Study questions on a minibinder for an Rpn family nuclease/transposase

The surface this binder covers has two characters. One part is an exposed strand near the start of the target chain, which lines up with a strand of the binder so that the two backbones can hydrogen-bond. The other is a run of helix and loop further along, where nonpolar side chains sit among polar and charged ones. Between them lie more strands, largely nonpolar but with an arginine and a tyrosine. The target is an Rpn family recombination-promoting nuclease/putative transposase from Cyanophyceae, and the sequence shown may be only one of its domains. The binder is a minibinder of 75 residues.

Target sequence: MLSVSSQEHGEFLVLNEMQLRYNTEMPLRMGAYAALAEEKYKKPVYPVLINILEPSTPTEIVNCYESEFLNLRAYQDYRVINLWEIEAQTVFQQPLPSLLPFVPILKGGGEEATVRQALQLLREDEQLLELENLLAFFATFVLTYSRRCPYGTTRDSSVWETLTAV

Starting binder sequence: DNYYYIIIQVNLVPGSKSDQKIGDTKVKTKVEKTGDNKVKVKLKLDVKGEIFHVEQDFPLYKKFPYLAIPILVFN

Co-folded model of the target and the binder:
Amino acid sequence: MLSVSSQEHGEFLVLNEMQLRYNTEMPLRMGAYAALAEEKYKKPVYPVLINILEPSTPTEIVNCYESEFLNLRAYQDYRVINLWEIEAQTVFQQPLPSLLPFVPILKGGGEEATVRQALQLLREDEQLLELENLLAFFATFVLTYSRRCPYGTTRDSSVWETLTAV
Amino acid sequence: DNYYYIIIQVNLVPGSKSDQKIGDTKVKTKVEKTGDNKVKVKLKLDVKGEIFHVEQDFPLYKKFPYLAIPILVFN
């Protein structure tokens, strides 16, 4: 949880909640976490949901919690960041070395050449070398998707050969 | 409704400092040791003239000294 201050907005907290894959309980959890943080710290809370993996089926990802029960209402909106909407090339160009393991699941990052580029950069830095297993983990979601692709037999083998050699 | 985010790379090495410019946002980062395995990350964000001071304590994992922080920016 980030402590933030500005002259215009005063002191507030940013609540970053990371989720591997979206589920329908997340709006209620965001409402609960925001309320608990505000009660505990006595400061305004700016809630942010971060989704890592794109849903496997078409799913509406909402940006608020709302309920009504016996004419009582509760409401909490929040911001949403979906990692699969981040351009993979941003990781290389800015650069963002800490996001290299996530490249396979980023936008445009599932291509063999792009995944190989991320792996090469991880191997060039001793402090990043141990993240190769995390890259391999996220690449499994791309491989599962690619196995549904009719063009992918040789490409699938090439991608896996690169990652399994880790 | 009209927002975007930037991502800030931080090296969790105690005593490190950096200056970054991402779009129109200028970011100054300072990392201070607060314990044997703890650091405090301080950010100063200049977002089109408005200054935000951001801080949080993090555990220092010697194997993974890097952090990415998403910051939401409104138009």
């Amino acid at each position: 949880m980030l402590s933030v201050s500005s002259q215009e907005h005063g002191e507030f907290l940013v609540l970053n909640e990371m989720q591997l894959r979206y589920n329908t309980e997340m709006p209620l959890r965001m409402g609960a976490y925001a309320a608990l943080a505000e009660e505990k710290y006595k400061k305004p809370v700016y809630p942010v949901l971060i989704n890592i993996l794109e849903p496997s089926t078409p799913t509406e990802i909402v940006n608020c919690y709302e309920s009504e029960f016996l004419n009582l209402r509760a409401y909490q909106d929040y911001r949403v960041i979906n990692l699969w909407e981040i351009e993979a090339q941003t990781v290389f160009q800015q650069p963002l070395p800490s996001l290299l393991p996530f490249v396979p699941i980023l936008k445009g990052g599932g291509e063999e050449a792009t995944v190989r580029q991320a792996l090469q950069l991880l191997r060039e830095d001793e402090q990043l070398l141990e993240l190769e297993n995390l890259l391999a983990f996220f690449a499994t979601f791309v491989l599962t998707y690619s196995r549904r692709c009719p063009y992918g037999t040789t490409r699938d083998s090439s991608v896996w050969e690169t990652l399994t050699a880790v | 409704d009209n927002y975007y985010y930037i991502i800030i790379q931080v090296n969790l090495v105690p005593g490190s400092k950096s200056d970054q410019k991402i779009g129109d946002t200028k970011v100054k980062t300072k990392v201070e040791k607060t314990g044997d395995n703890k650091v405090k990350v301080k950010l100063k964000l200049d977002v089109k003239g408005e200054i935000f001071h951001v801080e949080q304590d993090f555990p220092l994992y010697k194997k993974f000294p890097y952090l990415a922080i998403p910051i939401l920016v409104f138009n």

All structures and binding effects here are computed, not measured, so read each outcome as a prediction.

On the target, the pairing strand runs through Leu2, Ser3, Val4 and Ser5, with Ser6, Glu8 and His9 just beyond it. The helix and loop region includes Gln94, Leu96, Pro97, Ser98, Leu99, Asp125, Gln127 and Leu128. In the starting design, binder residues 50 to 56 cover the first region, while Ile7, Gln9 and the loop around Tyr66 cover the second. This design is the first current lead. Each variant below is made from the current lead of its moment and compared with it.

Q: Binder Glu50 sits on strand 5, hydrogen-bonds to target Ser6 and His9, and packs against target Glu8 despite the like charge. Is the glutamate 50 to methionine variant a stronger or weaker binder than the current lead?

A: Weaker, and by a wide margin, in the prediction. The model cannot place the altered complex reliably, so there are no new contacts to read. A likely reason is that methionine is uncharged and cannot replace glutamate's hydrogen bonds to Ser6 and His9. The current lead stays as it was.

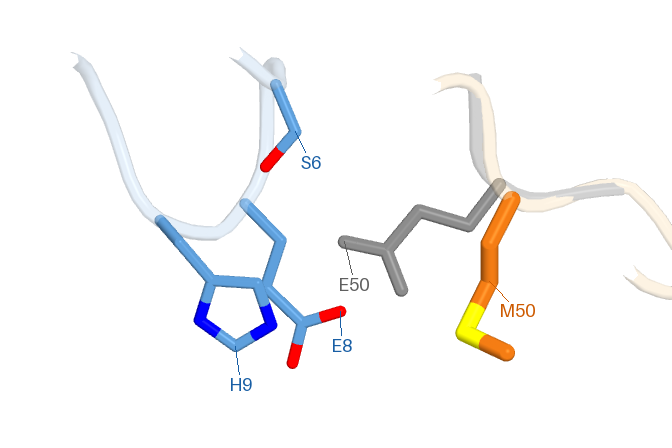
Glutamate 50 to methionine, laid onto the earlier design's pose, with target Ser6, Glu8 and His9 in blue, the old side chain in gray and the new one in orange. In every panel, a dashed line is a polar contact in that particular model; a bond that most other predictions lack is treated as absent in the text.

Q: Binder Glu55, also on strand 5, pairs backbone to backbone with target Ser3. State how the glutamate 55 to serine substitution alters the interaction between the binder and the target.

A: The interaction is predicted to be essentially unaltered. Ser55 keeps the backbone pairing with Ser3, although Glu50 loses its hydrogen bond to His9. Since the pairing does not use the side chain, a smaller one is probably tolerated here. The edit is not carried forward.

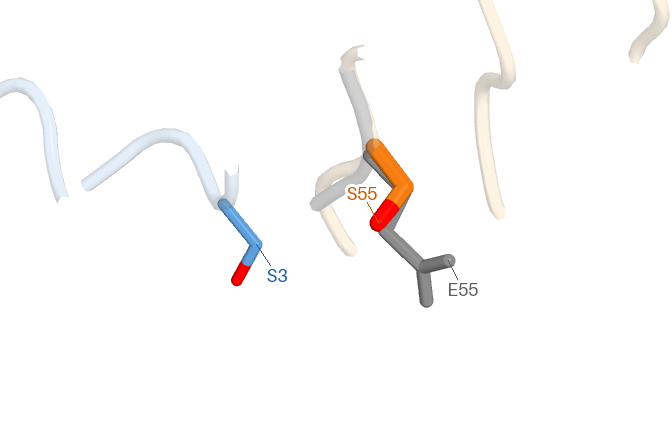
Glutamate 55 to serine, shown with target Ser3.

Q: Binder Pro65 lies in the loop before the last strand and packs against target Gln127. What's the likely effect of proline 65 to aspartate?

A: Likely no real change in binding. Asp65 makes only slight contact with Gln127, and Gln56 loses its hydrogen bond to the backbone of Leu2. Meanwhile binder Leu67 reaches target Ala165, and Leu72 reaches Tyr46. The proline's contact with Gln127 seems to contribute little by itself. The current lead keeps its proline.

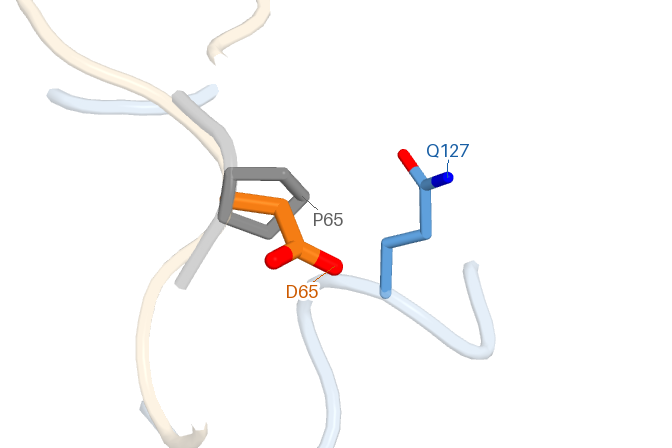
Proline 65 to aspartate, shown with target Gln127.

Q: Next door in the same loop, binder Tyr66 packs on target Ser98 and Leu128 and hydrogen-bonds to Gln127. Is the tyrosine 66 to histidine variant a stronger or weaker binder than the current lead?

A: Neither; it is predicted to be about on par. His66 keeps every one of those contacts. Histidine is also an aromatic ring that can hydrogen-bond, which probably explains why the swap is tolerated. The lead does not change.

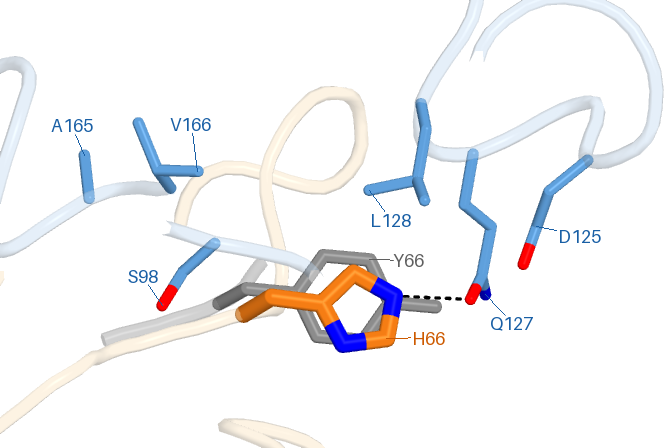
Tyrosine 66 to histidine, shown with target Ser98, Asp125, Gln127, Leu128, Ala165 and Val166.

Q: Binder Ile51 is on strand 5, but its contact with target Ser5, Ser6 and Gln7 is marginal. State how the isoleucine 51 to serine substitution alters the interaction.

A: The interaction is predicted to be diminished. Ser51 has the same marginal contact as before. Elsewhere, Glu50 now packs on Ser6, but Gln56 loses its packing on Met1 and its hydrogen bond to the backbone of Leu2. The contacts explain this only in part; losing a large nonpolar side chain may also matter within the binder itself. Isoleucine stays.

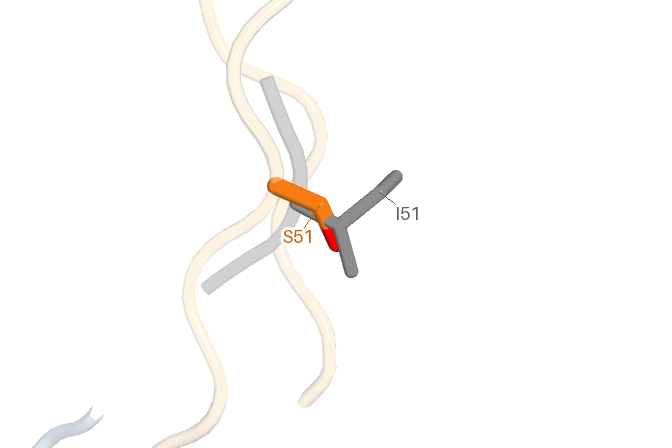
Isoleucine 51 to serine, with no target residue close enough to be drawn.

Q: Binder His53 on strand 5 pairs backbone to backbone with target Ser5. What's the likely effect of histidine 53 to asparagine?

A: Likely no real change. Asn53 keeps the pairing with Ser5. Around it, Leu72 gains packing on Tyr46, while Glu50 loses its hydrogen bond to His9 and Phe74 its packing on Arg79. The contact at position 53 is made by the backbone, which fits the small effect. The current lead is still the starting design.

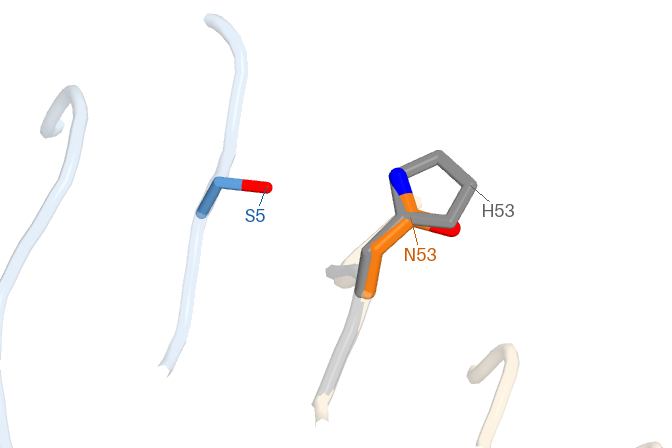
Histidine 53 to asparagine, shown with target Ser5.

Q: Binder Phe74, at the end of the last strand, packs on target Tyr46 and Arg79. Is the phenylalanine 74 to leucine variant a stronger or weaker binder than the current lead?

A: Neither, according to the prediction. Leu74 only grazes Tyr46 and Arg79. The side chain remains nonpolar but is smaller and has no ring, so the aromatic contacts here do not appear to be essential. The edit is set aside.

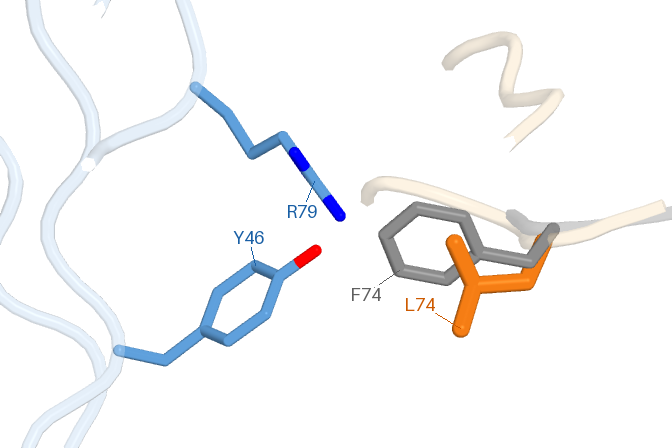
Phenylalanine 74 to leucine, shown with target Tyr46 and Arg79.

Q: Binder Leu67, in the loop beside Tyr66, has only a faint contact with target Ser98. State how the leucine 67 to tyrosine substitution alters the interaction.

A: The interaction is predicted to be enhanced. Tyr67 hydrogen-bonds to target Asp125 and packs on Leu128. The binder also settles into a somewhat different pose, in which Gln56 loses its hydrogen bond to the backbone of Leu2 and Phe74 its packing on Arg79. Tyrosine offers both an aromatic ring and a polar group, which probably suits a spot with an acidic and a nonpolar neighbor. This edit is carried forward, and the variant becomes the current lead.

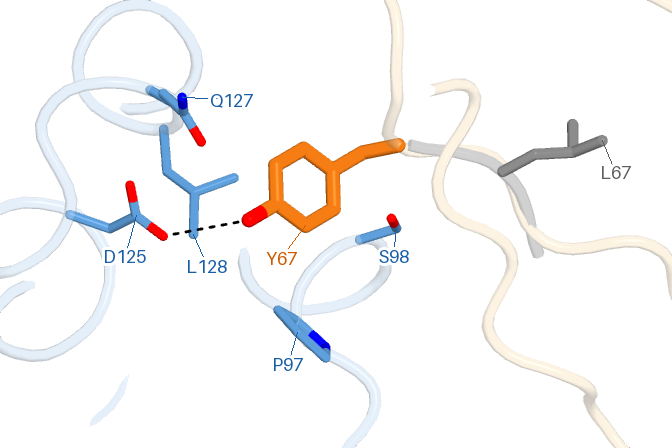
Leucine 67 to tyrosine, with the old binder laid onto the new pose, shown with target Pro97, Ser98, Asp125, Gln127 and Leu128.

Q: In the new lead, binder Glu55 still pairs with target Ser3 through its backbone. What's the likely effect of glutamate 55 to lysine?

A: Likely no real change, even though the charge is reversed. Lys55 keeps the pairing with Ser3, and Gln9 gains packing on Leu96. As with serine at this position, the side chain seems to matter little while the backbone contact holds. The lead keeps its glutamate.

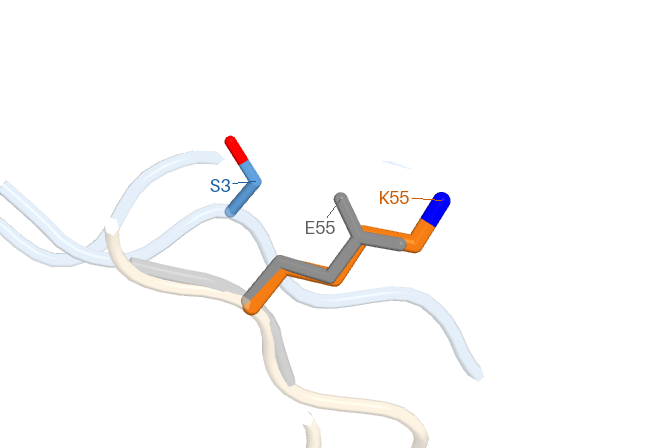
Glutamate 55 to lysine, shown with target Ser3.

Q: Binder Pro70, just before the last strand, has no steady contact with the target in the current lead. Is the proline 70 to serine variant a stronger or weaker binder?

A: Neither; the two are predicted to be about equal. Ser70 has no steady target contact either, yet the pose shifts. Tyr3 gains a hydrogen bond to the backbone of Val80, and Ile71 and Val73 gain backbone pairings with Thr164 and Val166, while Phe52 loses its packing on Val4. The contacts do not show why these gains bring no overall benefit. The lead is unchanged.

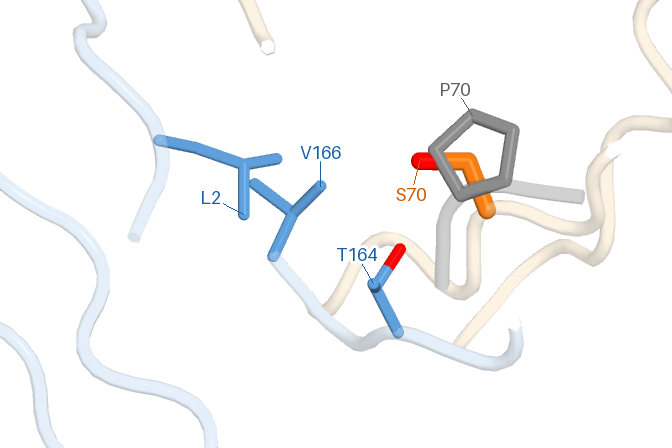
Proline 70 to serine, shown with target Leu2, Thr164 and Val166.

Q: Binder Gln9 sits in a loop, packs on target Pro97, and uses its side chain to hydrogen-bond to both the side chain and the backbone of Ser98. State how the glutamine 9 to tyrosine substitution alters the interaction.

A: The interaction is predicted to be diminished. Tyr9 keeps the bond to the Ser98 backbone but loses the one to its side chain, and it now packs on Ser98, Pro101 and Leu131. The pose shifts: Tyr5 trades Ile86 for Ile50, Leu83 and Leu99, and Ile7 loses both Ile86 and its backbone hydrogen bond to Gln94. Tyrosine is probably too bulky to take glutamine's place without disturbing its neighbors. Glutamine stays in the lead.

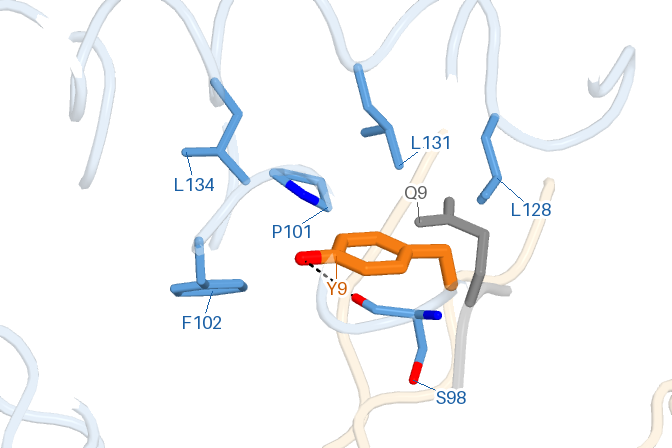
Glutamine 9 to tyrosine, with the old binder laid onto the new pose, shown with target Ser98, Pro101, Phe102, Leu128, Leu131 and Leu134.

Q: Binder Leu72, on the last strand, touches target Leu2 only lightly in the current lead. What's the likely effect of leucine 72 to arginine?

A: Likely a large loss in binding. Arg72 does gain a hydrogen bond to the backbone of Val80, but the pose shifts, Tyr5 loses its packing on Ile86, and Gln9 loses both hydrogen bonds to Ser98. A long, charged side chain is probably a poor substitute for a nonpolar one here. The current lead stands.

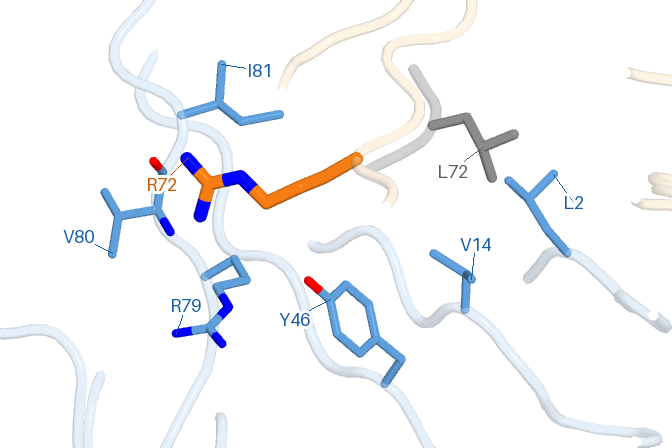
Leucine 72 to arginine, shown with target Leu2, Val14, Tyr46, Arg79, Val80 and Ile81.

Q: Return to binder Gln9, with its packing on target Pro97 and its two hydrogen bonds to Ser98. Is the glutamine 9 to aspartate variant a stronger or weaker binder than the current lead?

A: Neither, by prediction. Asp9 keeps both hydrogen bonds to Ser98 and packs on Leu96, Pro97 and Ser98, while Tyr66 loses its packing on Gln127. Aspartate is shorter than glutamine and charged, but it is still a compact polar side chain that can hydrogen-bond, which likely explains the match. The lead retains glutamine.

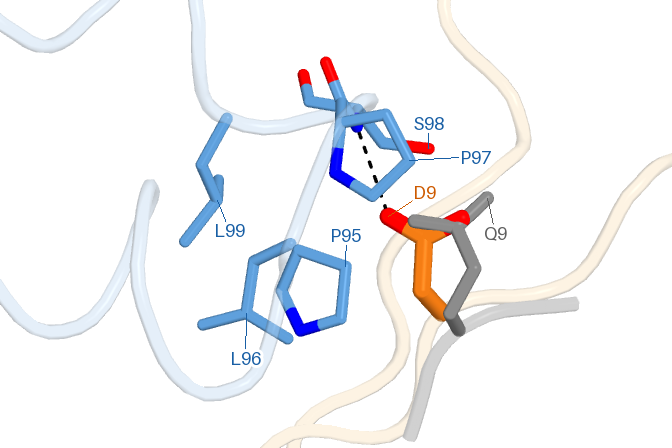
Glutamine 9 to aspartate, shown with target Pro95, Leu96, Pro97, Ser98 and Leu99.

Q: Binder Ile7, on strand 1, packs on target Ile86, Leu96 and Leu99, and its backbone hydrogen-bonds to Gln94. State how the isoleucine 7 to phenylalanine substitution alters the interaction.

A: It is predicted to leave the interaction unaltered. Phe7 keeps all of these contacts. Both side chains are nonpolar, and this nonpolar pocket seems able to take the larger ring. The edit is not adopted.

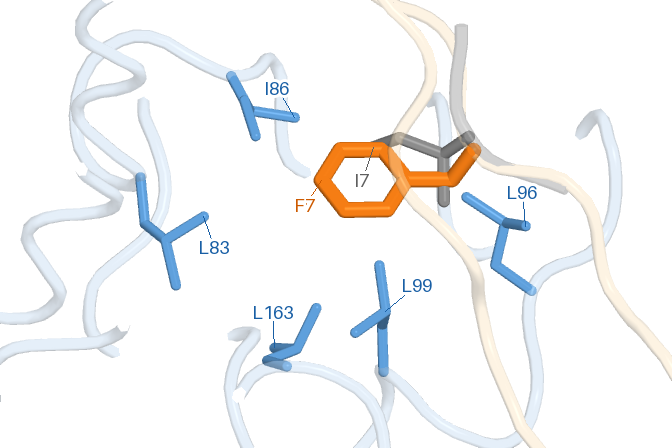
Isoleucine 7 to phenylalanine, shown with target Leu83, Ile86, Leu96, Leu99 and Leu163.

Q: Binder Phe52, on strand 5, packs on target Val4 and Ser6. What's the likely effect of phenylalanine 52 to histidine?

A: Likely a large loss in binding. The model gives no dependable placement for the altered complex, so the new contacts cannot be described. Histidine keeps an aromatic ring but is more polar, which probably suits the contact with Val4 less well. Phenylalanine remains in the lead.

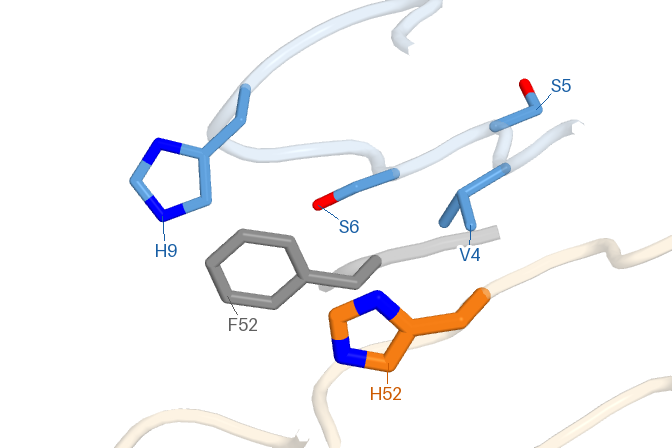
Phenylalanine 52 to histidine, shown with target Val4, Ser5, Ser6 and His9.

Q: Once more at binder Gln9, which packs on target Pro97 and hydrogen-bonds twice to Ser98: is the glutamine 9 to alanine variant a stronger or weaker binder than the current lead?

A: Weaker, and predicted to be much so. Ala9 packs on Leu131 instead, and the pose shifts. Tyr5 gains Val48 and Arg79 but loses Ile86; Ile7 gains Phe102 but loses Ile86 and its backbone hydrogen bond to Gln94. Alanine's small nonpolar side chain cannot make the hydrogen bonds to Ser98, a likely part of the loss. The lead is not replaced.

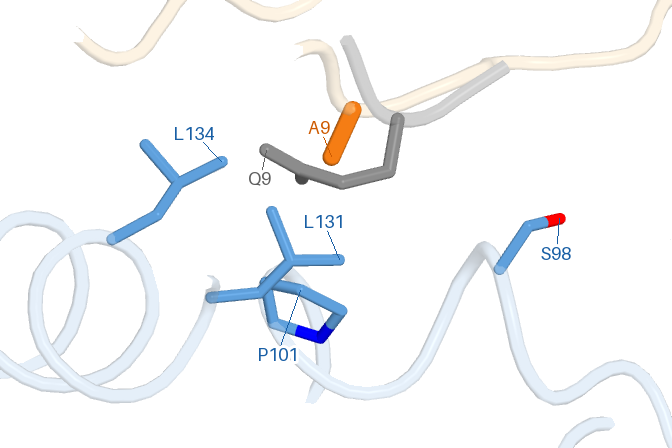
Glutamine 9 to alanine, with the old binder laid onto the new pose, shown with target Ser98, Pro101, Leu131 and Leu134.

Q: Binder His53 still pairs backbone to backbone with target Ser5 in the current lead. State how the histidine 53 to glutamine substitution alters the interaction.

A: The interaction is predicted to be enhanced. Gln53 keeps the same pairing with Ser5. Elsewhere, Tyr3 gains a hydrogen bond to the backbone of Val80 and Leu72 packs on Leu2, while Ile7 loses its packing on Ile86. Nothing new appears at position 53 itself, so the contacts do not clearly explain the gain. The edit is carried forward and gives a new current lead.

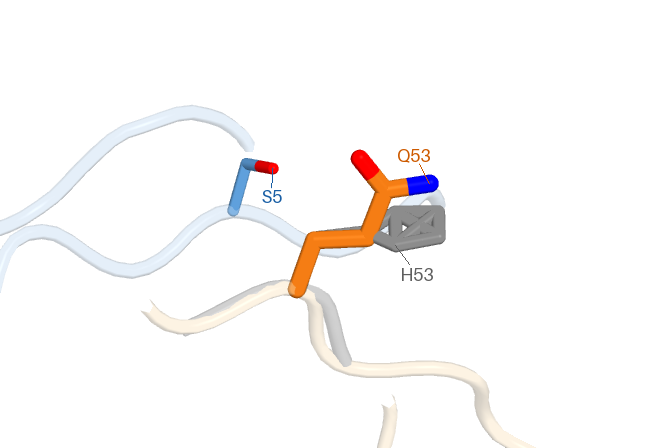
Histidine 53 to glutamine, shown with target Ser5.

That last lead is the best design overall: the starting binder with leucine 67 to tyrosine and histidine 53 to glutamine. It is predicted to bind much more strongly than the start, and its modeled interface is confident. Whether it binds in reality is unknown.

Final binder sequence: DNYYYIIIQVNLVPGSKSDQKIGDTKVKTKVEKTGDNKVKVKLKLDVKGEIFQVEQDFPLYKKFPYYAIPILVFN

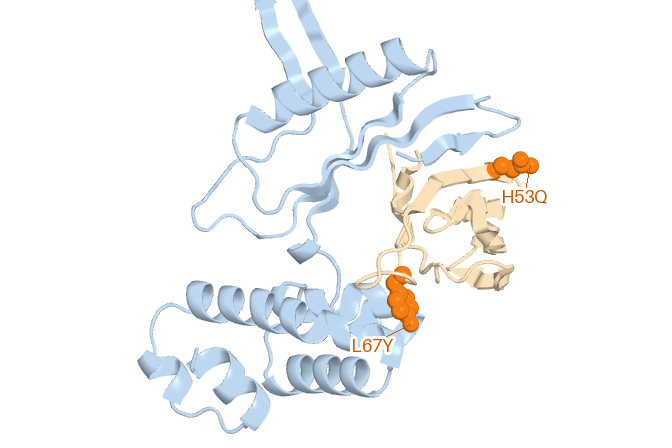
The whole final complex, with the target in pale blue, the binder in pale orange, and the side chains that differ from the start as orange spheres.

What does this target want from a binder? Along its first strand, the predictions favor a matching binder strand whose backbone pairs with Ser3 and Ser5. Position 55 then tolerates glutamate, serine or lysine. Position 53 is less simple: asparagine matched histidine in the starting design, while glutamine improved on histidine in the later lead, so the two were never compared in the same background.

On that same strand, position 50 favors glutamate, which can hydrogen-bond to Ser6 and His9, over methionine. Position 52 favors phenylalanine against Val4 over the more polar histidine. Position 51 favors isoleucine over serine, though its target contact is slight.

Near Ser98, position 9 favors a compact polar side chain that keeps both hydrogen bonds: glutamine and aspartate do about equally well, tyrosine is worse, and alanine is much worse. Position 7 accepts isoleucine or phenylalanine among its nonpolar neighbors. In the nearby loop, tyrosine at 67 is favored for reaching Asp125 and Leu128, and position 66 accepts tyrosine or histidine.

On the last strand, keep position 72 nonpolar and avoid arginine; position 74 accepts phenylalanine or leucine. The single changes tried at positions 65 and 70 made little difference. Above all, the predictions favor protecting the hydrogen bonds to Ser6, His9 and Ser98 and the nonpolar contact at Val4, and they caution that a new contact does not by itself make a better binder.